Side chains at the interface of a SecB minibinder

The target is SecB from Saccharophagus degradans, a chaperone involved in protein export.

Target sequence: MSEENTTNNEAAAAEGKAPAGFGIKRVFTKDLSFEVPAGLGAFSLQGQPNVGQDLNTQINRVDDTHYEVVLKVTVTVKMGEDKVAFLAEVHQAGIFQVVGIEGPQLQQVLSTACPQILFPYVRETIDSLAVRGGFAPVLLPQINFDALFVQAVAQAKAQADSQAEADA

Starting minibinder, 73 residues: GRVVMLVPLKLYRKAKERVREVIREKAGNPDAYVLIIMLPAPDGDPDEASMEVEWDEGLVPKEDVIAVLREYQ

Co-folded model of the target and the binder:
Amino acid sequence: MSEENTTNNEAAAAEGKAPAGFGIKRVFTKDLSFEVPAGLGAFSLQGQPNVGQDLNTQINRVDDTHYEVVLKVTVTVKMGEDKVAFLAEVHQAGIFQVVGIEGPQLQQVLSTACPQILFPYVRETIDSLAVRGGFAPVLLPQINFDALFVQAVAQAKAQADSQAEADA
Amino acid sequence: GRVVMLVPLKLYRKAKERVREVIREKAGNPDAYVLIIMLPAPDGDPDEASMEVEWDEGLVPKEDVIAVLREYQ
Repeated sequence: MSEENTTNNEAAAAEGKAPAGFGIKRVFTKDLSFEVPAGLGAFSLQGQPNVGQDLNTQINRVDDTHYEVVLKVTVTVKMGEDKVAFLAEVHQAGIFQVVGIEGPQLQQVLSTACPQILFPYVRETIDSLAVRGGFAPVLLPQINFDALFVQAVAQAKAQADSQAEADA
Repeated sequence: GRVVMLVPLKLYRKAKERVREVIREKAGNPDAYVLIIMLPAPDGDPDEASMEVEWDEGLVPKEDVIAVLREYQ
């Protein structure tokens, strides 16, 4: 009975159901740029808007239990084939406290839950700046950070396997 | 701190990179907070851009930031 309860608690913690200690200490914009390269000419551009998006996550250890997660998003809106109407870059950061989780589970939390928490701040910032610039809001679609993490792990394994085979 | 200044449109990226560099150097922190927003000039001049810069004035005085941007006017 005691062993089953301990096992259930460990399984729940391993699945992220009740992490030992996870806290959001600070959320802030670390870097921001919004640019209208054509100036007033941007409002004369013709064609359908085409939204390009680049996303990157950087994780820095602050101390034994605190991590800075920086979600970097670049959005480029082009009119027609190649004329940039505007572009925005947001580095949204958070300081997260994570206690009682180590190794692969820690990396998973920092790569999924943390950027998931930060992304709505980025979406709002970009839409707010677009409207301030005289453009329509971008309305960035939801991102599945769990799926991105699974893909990144699979790609790292595939790359390691290919390197081992090439070295043979 | 916060300033809004006009810079030539063709120089805004250089001004942006330079002001960010100076703020971070003077703050002694390569990750110091800097926000930069460039919009069309409010008076409608097609060759100029309005550049807004926000930073921690406790770390870098406003006068230093203004001096950097004036190099591009």

The site on SecB centres on a strand running from T29 to V36 and the loop that follows it, P37 to G39. Nearby helices contribute L40, F43, L129 and R132. The binder pairs its second strand with the target strand and sets its first helix alongside. All structures and outcomes here come from computational prediction, and none has been measured. Each trial makes one mutation in the baseline, the best design up to that point.

What does K16L do in the binder's first helix? Predicted affinity falls, and the baseline stays. The lysine forms a salt bridge with the target's E35, which an uncharged leucine cannot make. That loss is a likely cause, although the variant's position on the target is too uncertain to confirm it.

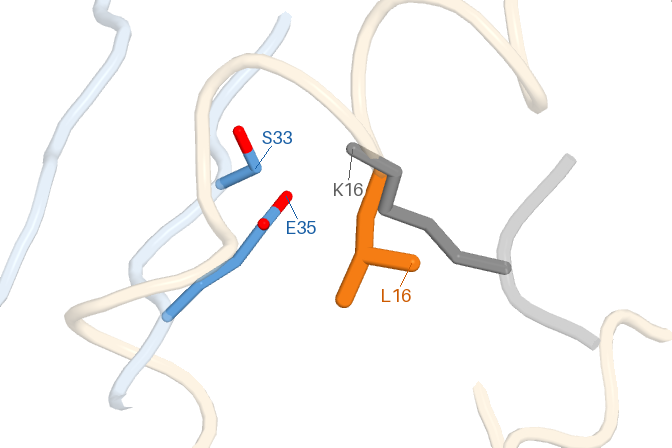
K16L is overlaid on the baseline pose, with the old side chain in gray, the new one in orange and target S33 and E35 in blue. In every panel, a dashed line is a polar contact in that particular model; some don't hold up in repeat predictions, and the text doesn't count them.

How does Y12V, one turn away, compare? It is predicted to bind more weakly and is set aside. The tyrosine both rests against the target's E35 and hydrogen-bonds to it. The variant has no reliable modelled placement, but a short valine without a hydroxyl would probably do neither job.

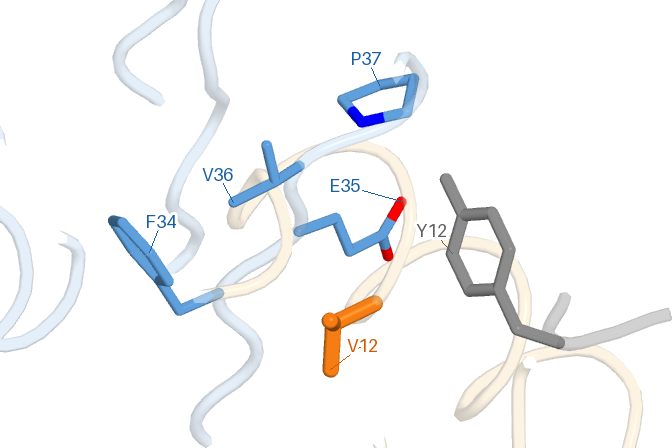
Y12V is laid onto the baseline pose beside target F34 through P37.

What happens with M38V in the binder's second strand? Predicted affinity is much higher, and this variant becomes the baseline. Methionine lies against target E35 and V36, while its backbone hydrogen-bonds to target F34. Valine gives up that packing, keeps the bond to F34 and adds backbone pairing with V36. Its compact, beta-branched side chain favors an extended backbone, which may let the two strands pair over a longer stretch.

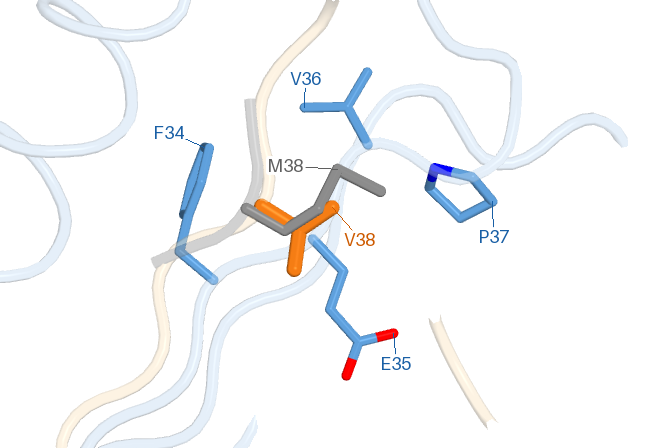
M38V is shown with target F34, E35, V36 and P37.

And P40V, farther along that strand? The modelled interaction gets much weaker, so proline stays. The binder's P40 nestles among target V36, G39, L40 and F43, where the target strand gives way to a loop and a helix. Valine is similar in size but lacks the ring that restrains the backbone. Shape or rigidity may therefore matter, though the variant's own contacts cannot be trusted.

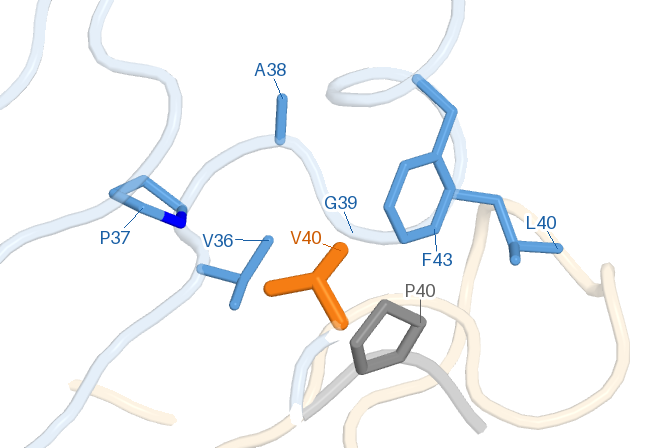
P40V is overlaid on the baseline pose near target V36, G39, L40 and F43.

What follows from R20Y in the binder's first helix? The variant is expected to be a far weaker binder and is dropped. Arginine forms a salt bridge with target D31, whereas tyrosine only grazes target D31, L32 and S33. The neutral ring seems to offer little in exchange for the charge pair.

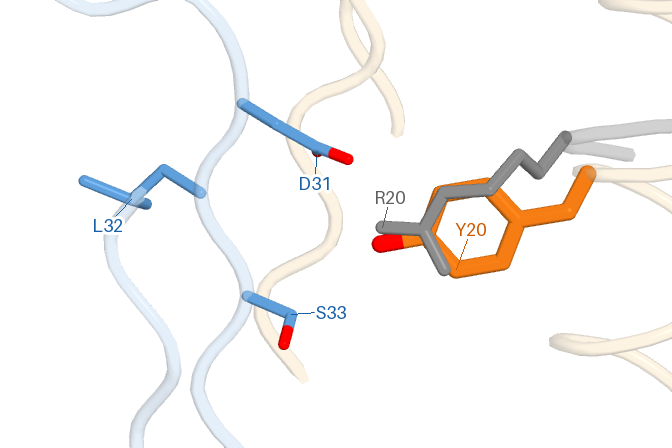
R20Y appears beside target D31, L32 and S33.

How does the binder fare with P40M? Predicted affinity falls sharply, leaving the baseline unchanged. Methionine is nonpolar, like the target's V36, L40 and F43, but it is long and flexible where proline is compact and rigid. No dependable bound arrangement emerges, so it is only an inference that this patch needs more than hydrophobicity.

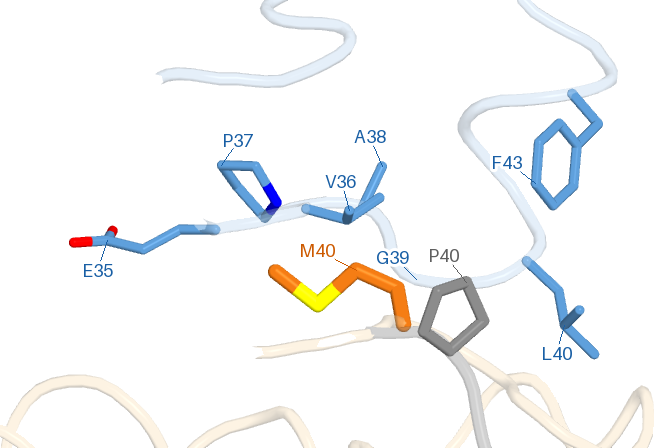
P40M is laid onto the baseline pose with target E35 through L40 and F43.

What is the effect of V38F in the binder's pairing strand? It is predicted to bind much more weakly, and valine is retained. Phenylalanine leans on target E35 and keeps the backbone bond to F34, but the backbone bond to target V36 disappears. The binder's Y12 also loses its hydrogen bond to E35. Methionine likewise touches E35 without pairing with V36, suggesting that bulk here holds the strands apart.

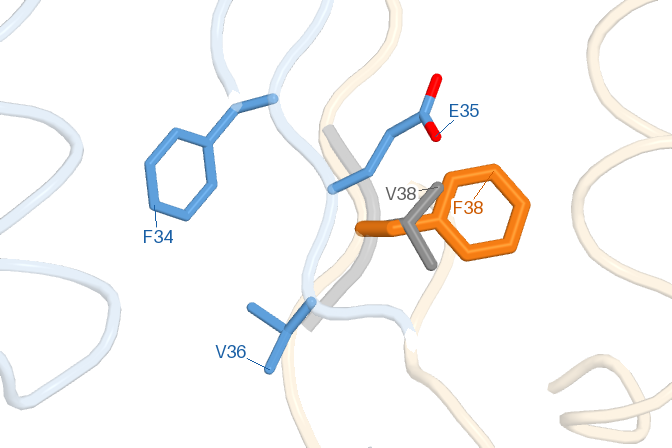
V38F is shown against target F34, E35 and V36.

What about E52T in the binder's third strand? Predicted affinity is far lower, so glutamate stays. E52 forms a salt bridge with the target's R132, which also lies near the binder's like-charged R2. A short, neutral threonine would remove the attraction and might leave that repulsion unbalanced, though the variant cannot be placed with confidence.

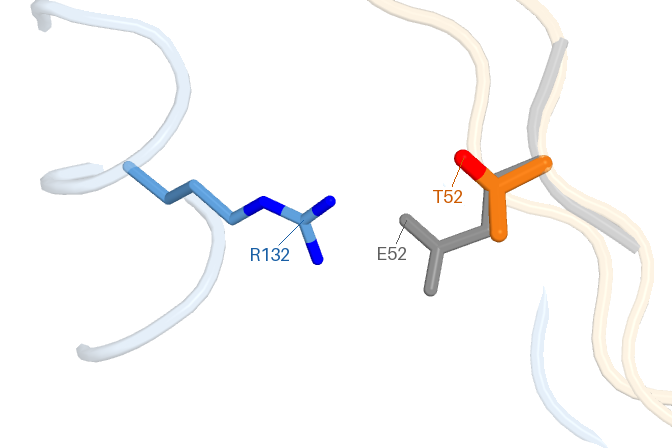
E52T is overlaid on the baseline pose next to target R132.

Back in the binder's first helix, what does Y12M do? The modelled interaction becomes much weaker, and the mutation is discarded. In this baseline, tyrosine hydrogen-bonds to target E35 and lies against both E35 and P37. Where methionine would sit is unresolved, but it has neither the flat ring nor the hydroxyl, and either loss could contribute.

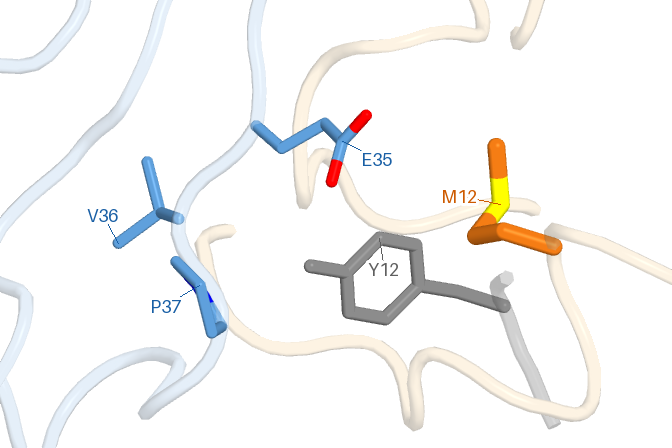
Y12M is laid onto the baseline pose beside target E35, V36 and P37.

How does P46D, in a binder loop, turn out? Predicted affinity is lower, and the baseline holds. Proline and aspartate both make only glancing contact with target L40, so the contacts do not explain the result. A loss of loop stiffness is one possibility.

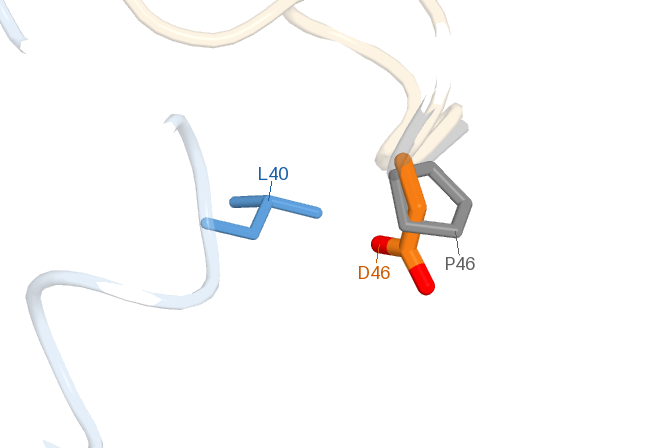
P46D appears with target L40.

What comes of Y33R, in the loop leading into the binder's second strand? It is predicted to bind more tightly and joins M38V in the baseline. Tyrosine rests against target T29, while arginine hydrogen-bonds to that residue's backbone. Nearby, the binder's R20 gains a hydrogen bond to the backbone of target L32, and the binder's L35 comes to lie against target D31. The long hydrogen-bond donor may help seat this whole end of the interface.

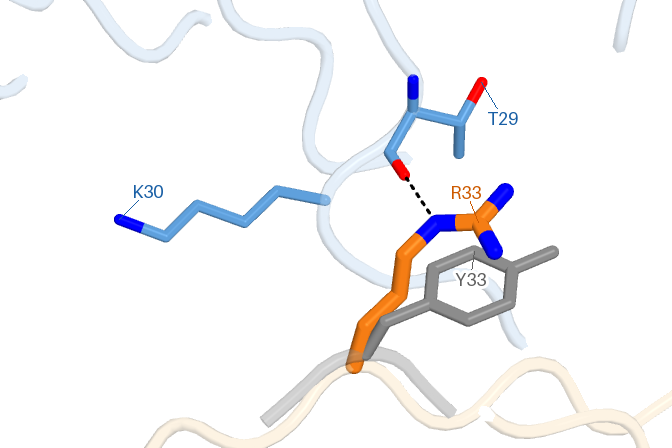
Y33R is shown beside target T29 and K30.

What does an aromatic ring do at the other end of that strand, in P40Y? Predicted affinity drops steeply, and proline remains. Tyrosine is much larger than the proline that fits among target V36, G39, L40 and F43, and the resulting pose is uncertain. Since valine and methionine also fare badly, the likeliest common cause is the loss of proline's particular shape and backbone restraint.

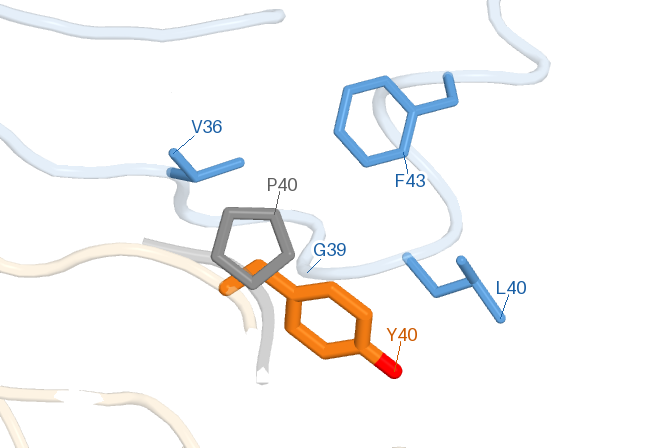
P40Y is drawn with target V36, G39, L40 and F43.

How does the neighboring binder mutation L39A compare? The variant is expected to be a much weaker binder and is not kept. Leucine spans target F34 on the strand and R132 on a helix. Alanine's lone methyl group probably leaves that space unfilled, although there is no trustworthy pose to check this against.

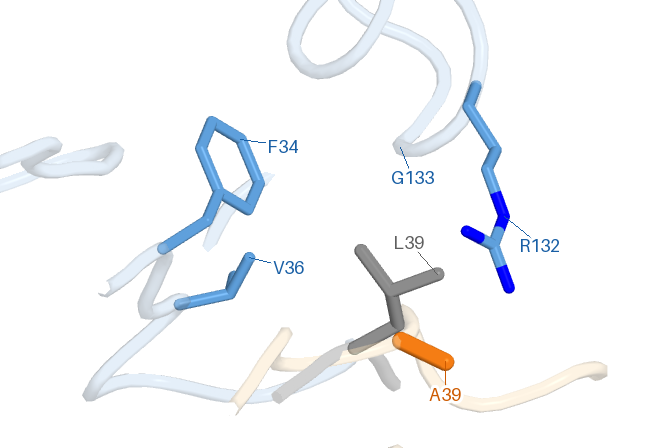
L39A is overlaid on the baseline pose near target F34, V36, R132 and G133.

What does the same substitution do in a binder loop, as L9A? Predicted affinity falls a long way, so leucine stays. L9 lies against target G39, whose lack of a side chain lets a nonpolar group approach the backbone closely. Alanine makes no consistent contact with the target. The binder's V38 also loses its backbone bond to target V36, and its K16 stops packing against target E35, suggesting that L9 steadies the surrounding interface.

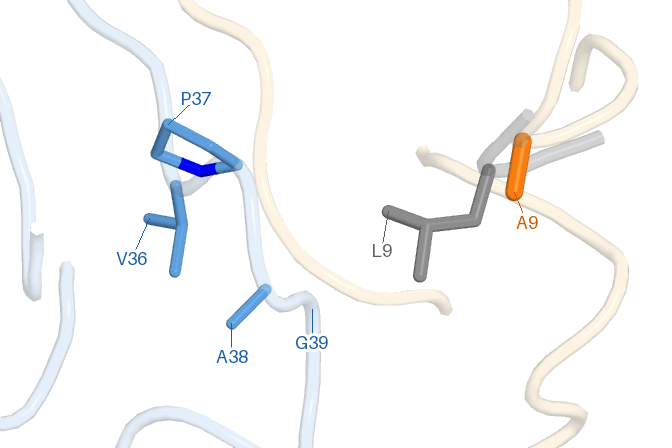
L9A is shown with target V36 through G39.

What about V34H, at the start of the binder's second strand? The modelled interaction gets weaker, and the baseline is unchanged. Both side chains merely brush target K30, D31 and L32, but their surroundings differ. The binder's R33 gains contact with target K30, while its R20 loses both the salt bridge to D31 and the hydrogen bond to L32, and its L35 no longer rests on D31. Histidine seems to act indirectly, by unsettling its neighbors.

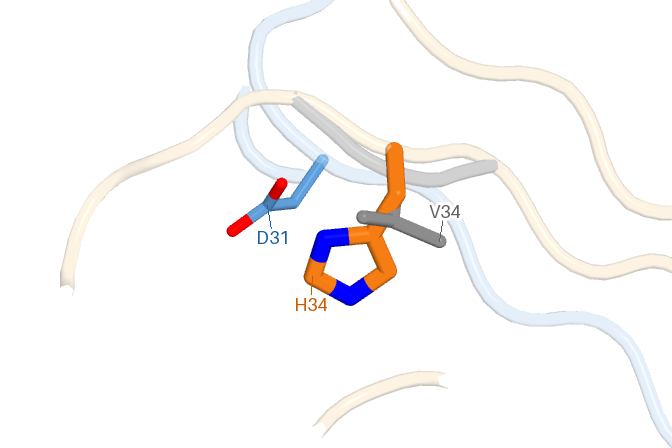
V34H appears near target D31.

What happens with I37W, in the middle of that strand? It is predicted to bind far more weakly, and isoleucine is kept. Isoleucine sits against the target's hydrophobic F34 and L129. Tryptophan still meets L129 and reaches target L32 and R132, but loses F34. The wider reach apparently does not make up for a close fit against that ring.

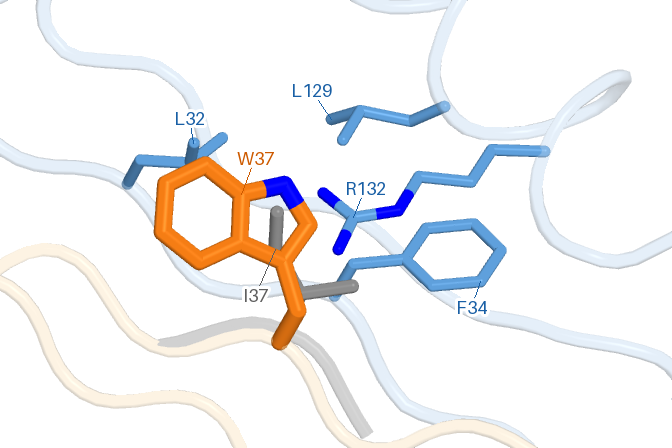
I37W is drawn among target L32, F34, L129 and R132.

How does a polar side chain in the binder's first helix, Y12N, perform? Predicted affinity is much lower, and tyrosine stays. Asparagine can donate a hydrogen bond, but is probably too short to reproduce tyrosine's bond to target E35 or its packing against E35 and P37. Its actual contacts are uncertain. Together with valine and methionine, it suggests that this position benefits from having ring, reach and hydroxyl in one side chain.

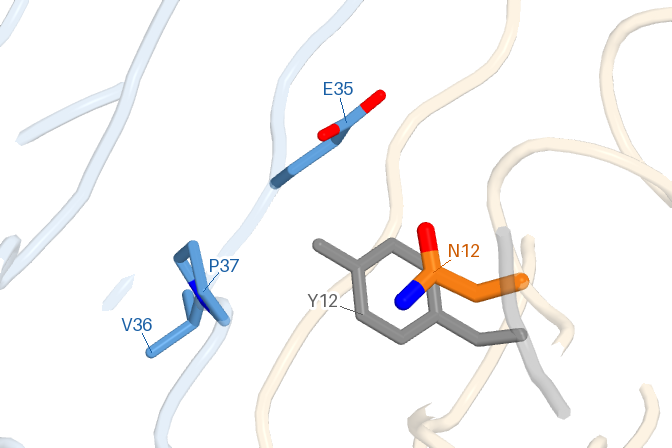
Y12N is shown beside target E35, V36 and P37.

The best design overall carries M38V and Y33R. Its predicted affinity is far higher than that of the start, and its interface is modelled with confidence.

Final sequence: GRVVMLVPLKLYRKAKERVREVIREKAGNPDARVLIIVLPAPDGDPDEASMEVEWDEGLVPKEDVIAVLREYQ

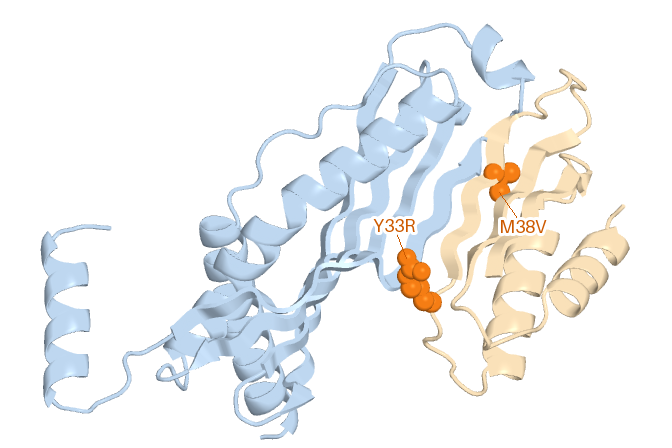
The whole final complex is shown with the target in pale blue, the binder in pale orange and the side chains from M38V and Y33R as orange spheres.

Against this target, the predictions favor a binder strand that pairs along SecB's strand, with binder I36 and V38 bonding to the backbone of target L32, F34 and V36. Position 38 does best with compact, beta-branched valine, as the bulkier methionine and phenylalanine both lack the bond to V36. Around this pairing, the predictions favor nonpolar side chains of well-matched size: I37 against target F34 and L129, L39 against target F34 and R132, L9 over target G39, and proline at 40 among target V36, G39, L40 and F43.

The favored polar residues complement the target's charges. Binder K16 and R20 supply positive partners for target E35 and D31, joined by R13 and R24, which no trial tests, while binder E52 offers a negative partner to target R132. Tyrosine at binder position 12 combines packing with a hydrogen bond to E35, and arginine at 33 reaches the backbone of target T29. The predictions argue against removing the tested salt bridges, replacing binder Y12 or P40, trimming L9 or L39 to alanine, and putting large aromatics at 37 or 38. They also favor keeping binder V34 and P46, even though these scarcely meet the target.